# Mutating a minibinder against a Bet v I/Major latex protein domain

The target is a Bet v I/Major latex protein domain-containing protein from the 50 kb inversion clade.

Target sequence: MALTGKLSVEVTLQTPAAKYFNIFITQFHKFQNICERIHEAKMHEGDNWHVPHSVKNWTLIVDGKPIKLKEKIEAIDKENKSVTYNFFDGDISKNYKVFKVFLQVFEKSDGGASIKFTIEYEKISENVEAPYGFLEFFEKSAKDIDSHLLKA

Starting binder: MFNIDEFIEESDLAETLEFKQYLVRVYIRTGGKPGGLSFKNSEGKEFTLKEAIEILYDYLERNQ

Modelled complex:
């Protein structure tokens, strides 16, 4: 079994793509108030949540358990509506040497959108399970965000 | 929405077994509710968590 791998999940959204993508690049600091599975988010290094070298601390619920990790933005592509994150430290480093999360928001012809999350990972050992729980976490959190945006 | 066909195509048998075992644990923990993960095939047909587990089980039985 290979130590490196890639998993993805796609979520259909009712919110238009531009509006949906915008929340990730302007209101990332508010996700702990929007998503059931996000219990804490706070700045670790820096003062701007939406730039590549700021480091954030997260407490997430994955597979029914609280986990702690650090995140920083690697890249933002506003034209293609994508963001690349690095997850590291904390509970991530117990299992993964590399944990990159790529998201991209796509416009749909019916006026709605979809968001695709892709996890690229390297396990620390062959005994580590692939990060299936994070796919569930991303799908649930994406739906929570969509519901939030639709209530405005 | 998790595409089961794409997963099977991109995975070896050990990875497929690992995923089935993960879904069984989710099924037991949640009483059959997927938590936040939903399932489809490449034709767009949607499946329950129980049906997704059955699809993976049948695939593994045929390919051992």
């Amino acid at each position: 079994m290979a130590l490196t791998g890639k998993l993805s999940v796609e979520v259909t959204l009712q919110t238009p793509a531009a509006k949906y993508f915008n929340i990730f690049i302007t209101q990332f600091h508010k996700f702990q108030n929007i998503c059931e599975r996000i219990h804490e988010a706070k700045m670790h290094e820096g003062d701007n949540w939406h730039v590549p070298h700021s480091v954030k601390n997260w407490t997430l619920i994955v597979d029914g358990k609280p986990i702690k990790l650090k995140e920083k933005i690697e890249a933002i592509d506003k034209e293609n509506k994508s963001v690349t994150y690095n997850f590291f430290d904390g509970d991530i480093s117990k299992n993964y040497k590399v944990f990159k999360v790529f998201l991209q928001v796509f416009e749909k012809s019916d006026g709605g959108a979809s968001i695709k999350f892709t996890i690229e990972y390297e396990k620390i050992s062959e005994n580590v399970e692939a990060p299936y729980g994070f796919l569930e976490f991303f799908e649930k959190s994406a739906k929570d965000i969509d519901s939030h945006l639709l209530k405005a | 929405m998790f595409n089961i066909d794409e997963f099977i195509e991109e995975s070896d048998l050990a990875e497929t077994l690992e995923f089935k075992q993960y879904l069984v644990r989710v099924y037991i923990r949640t009483g059959g509710k997927p938590g936040g993960l939903s399932f489809k095939n490449s034709e767009g047909k949607e499946f329950t968590l129980k049906e997704a587990i059955e699809i993976l089980y049948d695939y593994l039985e045929r390919n051992q």

All structures and effects on binding here are computed, not measured, and rest on how a structure prediction model judges the interface.

## Step 1: Tryptophan in place of Tyr22

What does a larger ring do at this position in the binder's second helix?

Result: Predicted binding is much weaker. Tyr22 hydrogen-bonds to target Asp63 and lies against Asp63, Tyr132 and Gly133. With tryptophan, the model cannot place the binder reliably, perhaps because the site needs tyrosine's shape and hydroxyl. The starting design remains the parent sequence, the best so far.

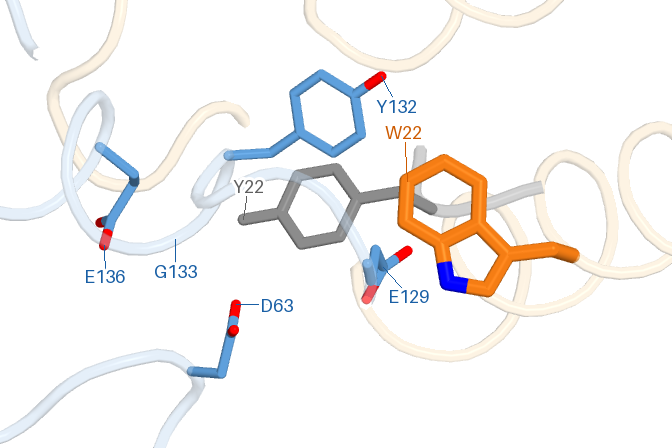
Tryptophan (orange) in place of Tyr22 (gray), overlaid on the earlier pose, with target residues including Asp63 and Tyr132 in blue. Each close-up shows one of several predicted models, with close polar atoms joined by dashes; the discussion ignores those that don't recur across predictions.

## Step 2: Isoleucine in place of Tyr22

How does a smaller, branched side chain fare there?

Result: Predicted binding falls sharply, and no dependable complex emerges. Isoleucine has neither a hydroxyl for target Asp63 nor a ring to set against target Tyr132, so hydrophobicity alone seems insufficient.

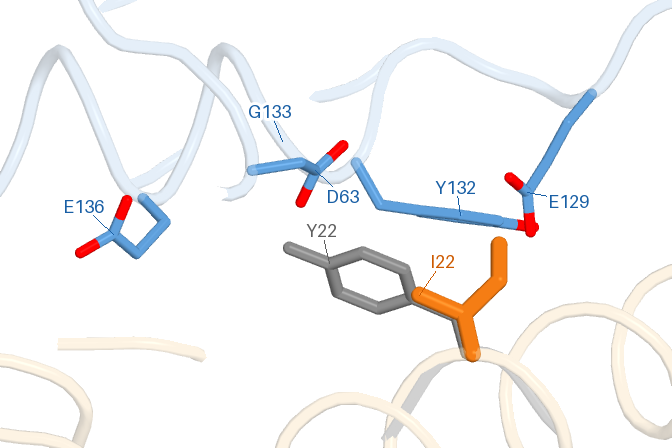
Isoleucine in place of Tyr22, overlaid on the earlier pose near target Asp63 and Tyr132.

## Step 3: Glutamate in place of Arg29

What follows from reversing a charge farther along the same helix?

Result: Predicted binding is stronger, and the mutation joins the parent sequence. Arg29 rests against target Asp63, whereas Glu29 has no consistent target partner. Elsewhere, binder Leu37 gains contact with target Leu135. The benefit may therefore be indirect, coming from how the binder's loop settles.

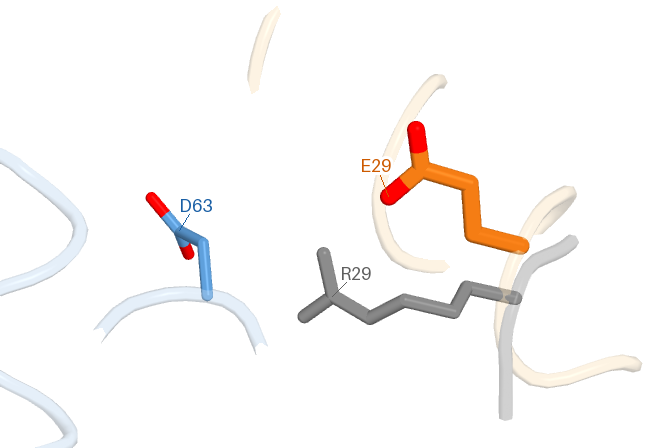
Glutamate in place of Arg29, with target Asp63.

## Step 4: Aspartate in place of Phe19

What if an aromatic residue in the second helix becomes acidic?

Result: Binding is predicted to be far weaker. Phe19 sits against target Tyr132, while the aspartate variant has no reliable placement. A short, charged side chain probably cannot replace the ring's broad nonpolar surface.

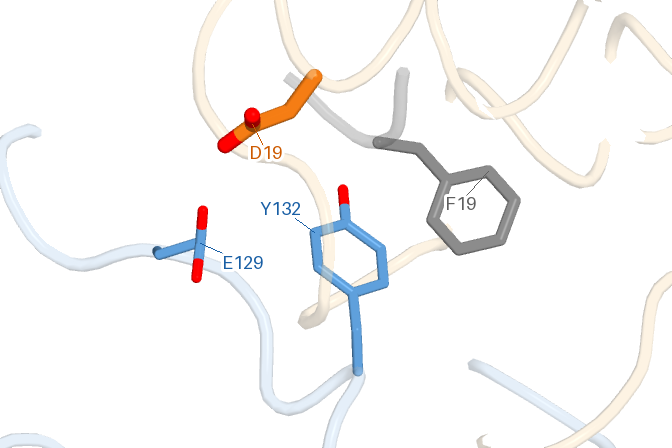
Aspartate in place of Phe19, overlaid on the earlier pose near target Glu129 and Tyr132.

## Step 5: Lysine in place of Leu37

How does a positive charge fare at this binder loop position?

Result: Predicted binding weakens greatly. Leu37 nestles against target Leu135 and Glu136, and with lysine the docking becomes uncertain. Although nearby target glutamates could pair with lysine, leucine's compact nonpolar shape appears to matter more.

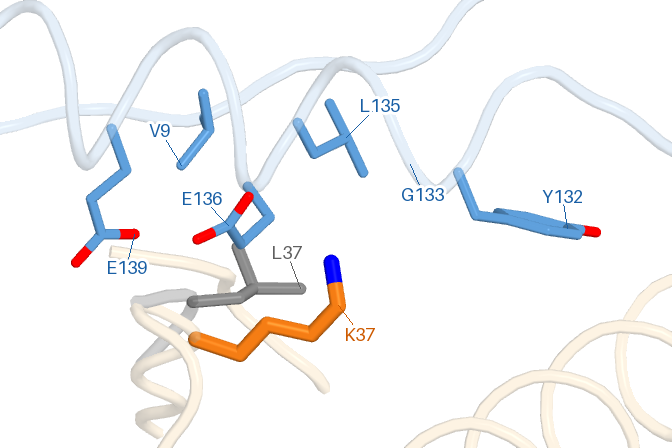
Lysine in place of Leu37, overlaid on the earlier pose near target Leu135, Glu136 and Glu139.

## Step 6: Isoleucine in place of Phe19

What happens when this helix position stays hydrophobic but becomes aliphatic?

Result: The prediction is much weaker binding, with no trustworthy arrangement of the chains. Since aspartate and isoleucine both fare badly, the contact with target Tyr132 likely depends on phenylalanine's flat ring.

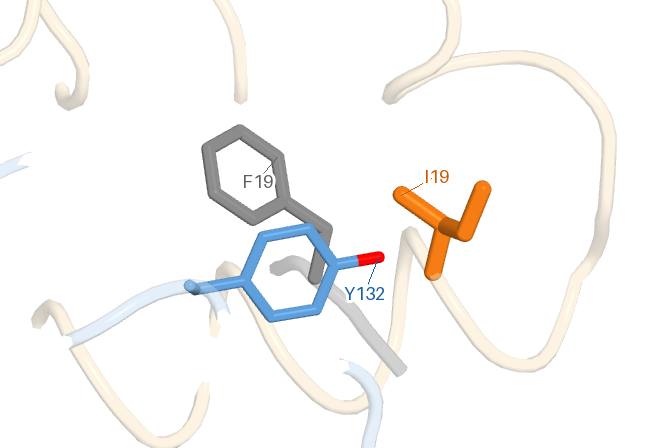
Isoleucine in place of Phe19, with target Tyr132.

## Step 7: Aspartate in place of Leu13

What does an acid do early in the binder's second helix?

Result: Predicted binding is far weaker. Neither residue keeps a regular contact with the target, but binder Phe7, in the first helix, loses its contact with target Leu7. Leu13 may help hold the binder's helices in position, a job that suits charged aspartate poorly.

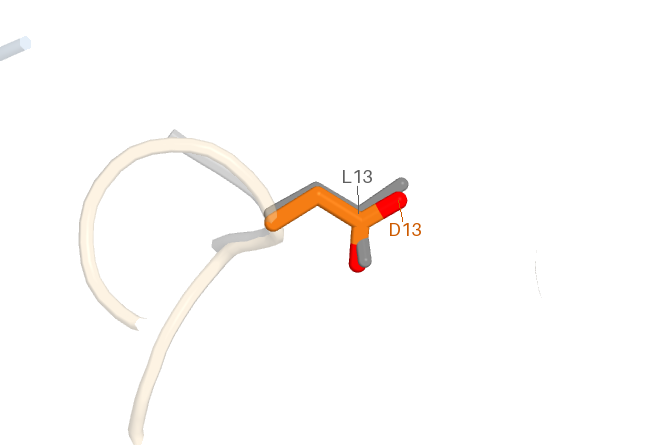
Aspartate in place of Leu13, with no target residue near enough to draw.

## Step 8: Tyrosine in place of Ser38

What if this loop residue carries its hydroxyl on a ring?

Result: Predicted binding drops steeply. Ser38 hydrogen-bonds to target Glu139 through both backbone and side chain, while the variant cannot be docked with confidence. Tyrosine's hydroxyl lies much farther from the backbone, which plausibly breaks this paired grip.

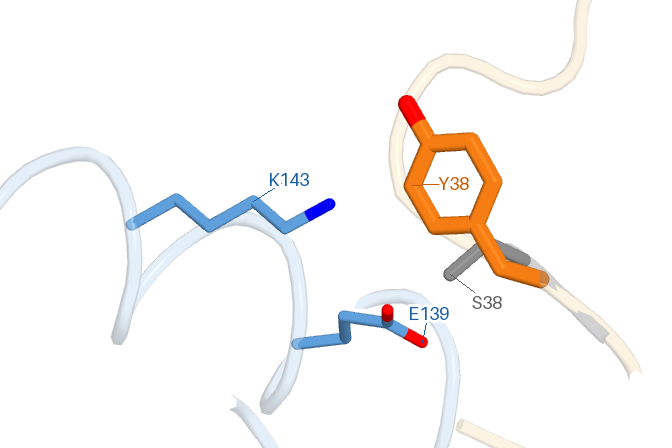
Tyrosine in place of Ser38, with target Glu139 and Lys143.

## Step 9: Phenylalanine in place of Tyr22

How does this helix residue's ring perform without its hydroxyl?

Result: Much weaker binding is predicted, and the binder's position becomes uncertain. In the parent sequence, Tyr22 hydrogen-bonds to target Asp63 and the backbone of Gly133, and also touches Glu129 and Tyr132. Only the hydroxyl is removed, which suggests that those hydrogen bonds anchor the binder.

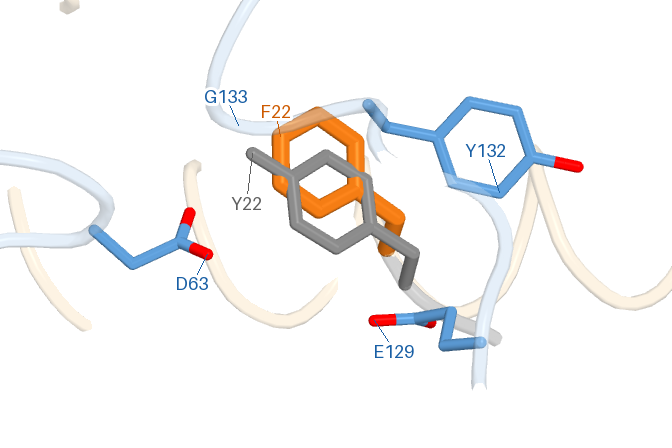
Phenylalanine in place of Tyr22, with target Asp63, Glu129, Tyr132 and Gly133.

## Step 10: Phenylalanine in place of Leu37

What does a larger hydrophobic residue do in the loop?

Result: Predicted binding is weaker. Phe37 keeps leucine's contact with target Glu136 but loses target Leu135, and binder Ser38 loses its backbone hydrogen bond to target Glu139. The ring may nudge the loop out of position.

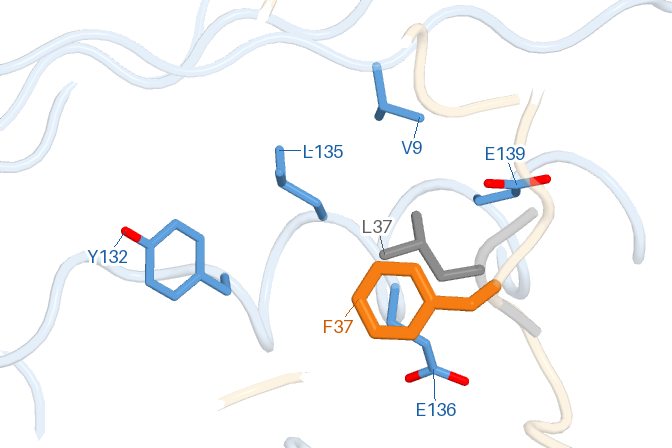
Phenylalanine in place of Leu37, with target Leu135, Glu136 and Glu139.

## Step 11: Phenylalanine in place of Gly35

What does the same ring do two residues earlier?

Result: Predicted binding strengthens, and Phe35 enters the parent sequence. Gly35 only grazes target Arg37 and Glu136, whereas phenylalanine rests against Glu136. The gain could come from added contact surface or from a stiffer loop, since glycine is unusually flexible.

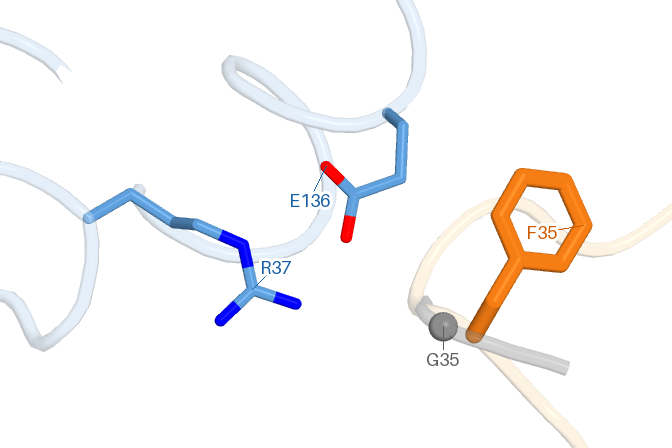
Phenylalanine in place of Gly35, with target Arg37 and Glu136.

## Step 12: Serine in place of Met1, threonine in place of Phe35, alanine in place of Gly36

What happens when the binder's first residue and two loop residues change together?

Result: Binding is predicted to be stronger, and all three mutations are carried forward. Like the methionine before it, Ser1 uses its backbone to hydrogen-bond to target Glu139 and the backbone of target Glu10. Thr35 only brushes target Glu136, giving up phenylalanine's fuller contact. Ala36 presses against target Glu136 and Lys140, where glycine merely skims these and Glu139. Elsewhere, binder Phe7 parts from target Tyr132, and binder Tyr22 no longer lies against target Gly133, though their hydrogen bond persists.

Alanine's added methyl group is a plausible contributor, but no mutation is tested alone, so none can take the credit.

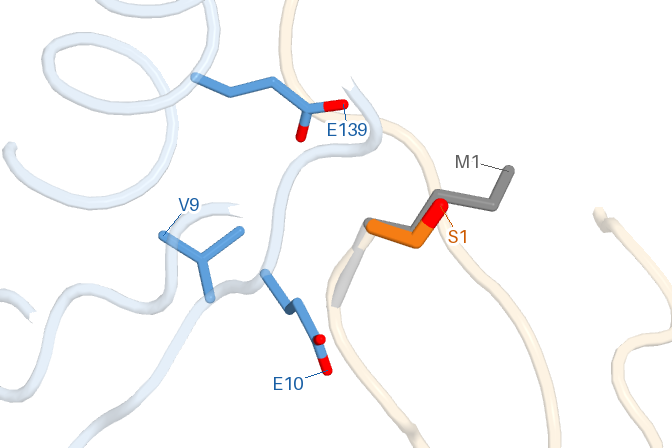
Serine in place of binder Met1, with target Val9, Glu10 and Glu139.

## Step 13: Tyrosine in place of Leu37

How does the altered loop respond to a ring with a polar tip?

Result: Predicted binding is far weaker. Leucine's contacts with target Leu135 and Glu136 give way to an unreliable complex. As with phenylalanine, the ring may be too bulky for this spot.

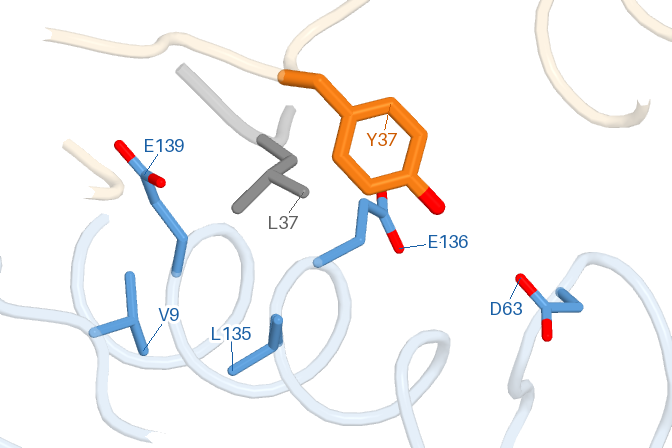
Tyrosine in place of Leu37, overlaid on the earlier pose near target Leu135 and Glu136.

## Step 14: Isoleucine in place of Phe19

How does this helix mutation behave in the current parent sequence?

Result: Predicted binding again weakens sharply. Phe19 still meets target Tyr132, and isoleucine again leaves the docking unresolved. The intervening mutations apparently do not relieve the need for a ring.

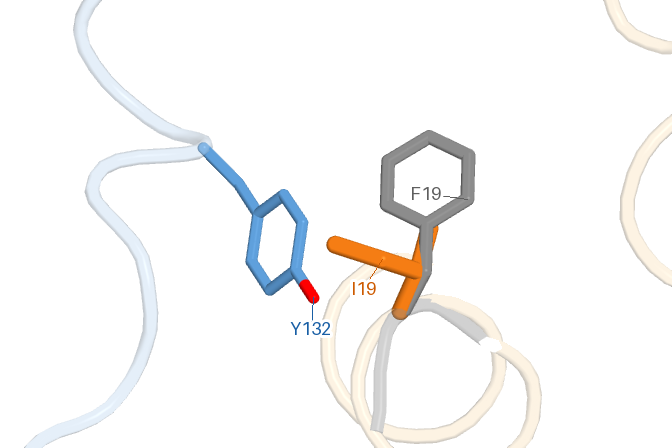
Isoleucine in place of Phe19, overlaid on the earlier pose near target Tyr132.

## Step 15: Threonine in place of Ser38

What does a methyl group beside this loop hydroxyl do?

Result: It makes predicted binding much weaker, with no convincing placement. Threonine could in principle form both of serine's hydrogen bonds to target Glu139, but its branch may crowd the site or turn the hydroxyl away.

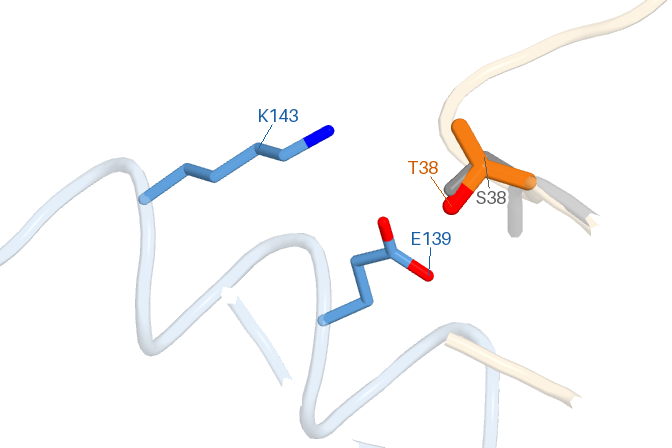
Threonine in place of Ser38, overlaid on the earlier pose near target Glu139 and Lys143.

## Step 16: Serine in place of Ala14

What if a small residue in the second helix acquires a hydroxyl?

Result: Predicted binding is essentially unchanged, and the parent sequence keeps alanine. Ala14 lies against target Met1, which serine touches only lightly. That contact seems to contribute little.

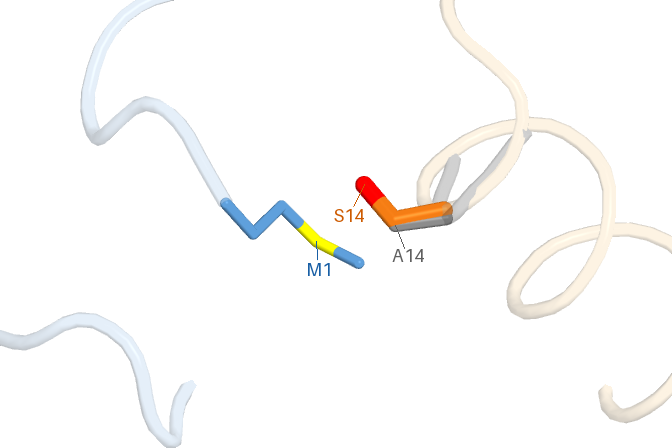
Serine in place of Ala14, with target Met1.

## Step 17: Phenylalanine in place of Leu37

How does this mutation fare beside the binder's Thr35 and Ala36?

Result: Predicted binding is much weaker. Phe37 meets target Leu135 and Glu136 just as leucine does, so the contacts do not explain the loss.

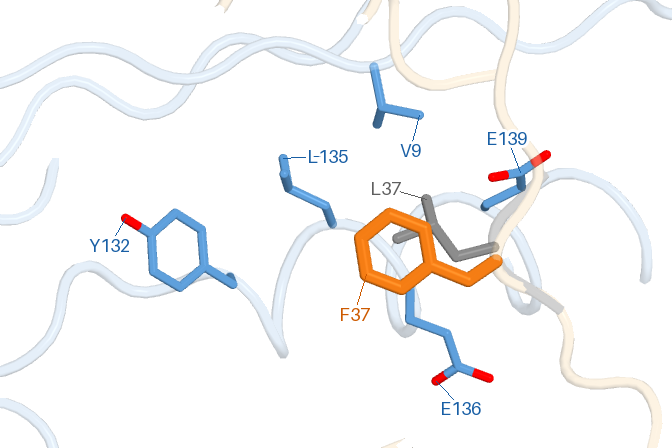
Phenylalanine in place of Leu37, with target Val9, Leu135 and Glu136.

## Step 18: Glutamate in place of Arg25

What does a charge reversal do at this position in the second helix?

Result: Far weaker binding is predicted, and the model settles on no reliable complex. Arg25 forms a salt bridge with target Glu129. Glutamate cannot make that pairing and probably repels the target's acid instead.

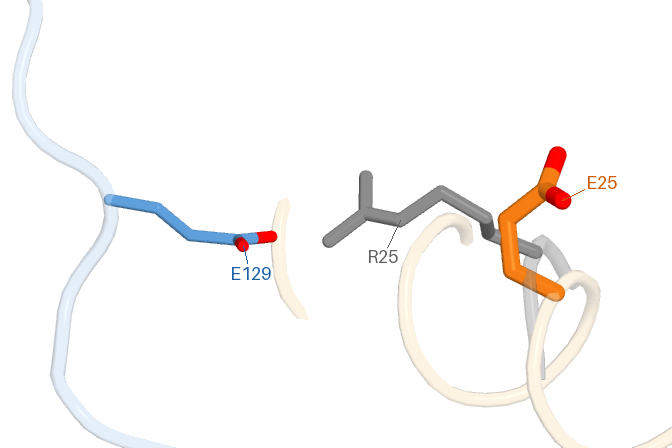
Glutamate in place of Arg25, with target Glu129.

## Step 19: Leucine in place of Phe2, leucine in place of Tyr22, valine in place of Leu37

What happens when side chains shrink in the binder's N-terminal stretch, second helix and loop at once?

Result: Predicted binding weakens greatly, and the parent sequence stands. Before the change, Phe2 and Leu37 both touch target Leu135, and Tyr22 hydrogen-bonds to target Asp63 and Gly133. Afterward, the binder cannot be placed reliably. Earlier steps suggest that losing Tyr22 could suffice, but the three effects cannot be separated.

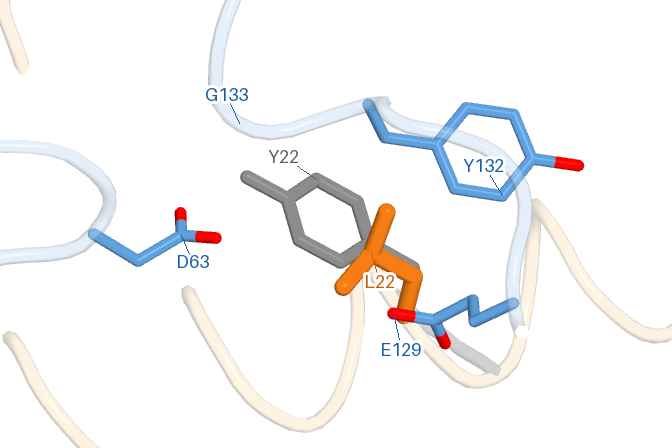
Leucine in place of Tyr22, overlaid on the earlier pose near target Asp63, Tyr132 and Gly133.

## The final design and what the target wants

The best design comes from step 12, and its predicted binding is far stronger than that of the start, with a confidently modelled interface. It carries serine in place of Met1, glutamate in place of Arg29, threonine in place of Gly35 and alanine in place of Gly36.

Final binder: SFNIDEFIEESDLAETLEFKQYLVRVYIETGGKPTALSFKNSEGKEFTLKEAIEILYDYLERNQ

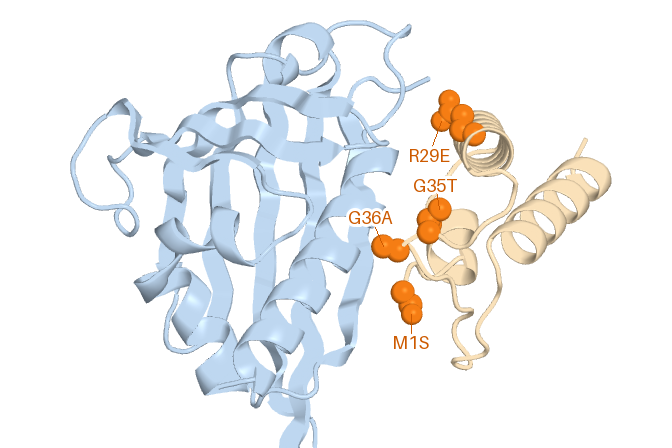
The final complex, with the target pale blue, the binder pale orange and side chains that differ from the start as orange spheres.

The predictions favor a binder that grips the target helix running through Tyr132 to Lys140, along with nearby loops. On the binder's second helix, they call for an aromatic ring at 19 against target Tyr132, tyrosine at 22 to hydrogen-bond with target Asp63 and Gly133, and a positive charge at 25 opposite target Glu129. In the binder's loop, they favor leucine at 37 against target Leu135 and Glu136, and a small, unbranched serine at 38 for target Glu139.

The final model also has binder Ser1 pairing its backbone with that of target Glu10, binder Phe2 touching target Leu135, and binder Glu18 forming a salt bridge with target Lys123, although no step isolates what these contacts are worth.

Predicted gains come from around the anchors: glutamate at 29 and, as a group, Ser1, Thr35 and Ala36. The predictions argue against rings or lysine at 37, extra bulk at 38, losing the ring at 19 or the hydroxyl at 22, and an acid at 25. They also favor keeping Leu13 over aspartate, even though it has no lasting contact with the target.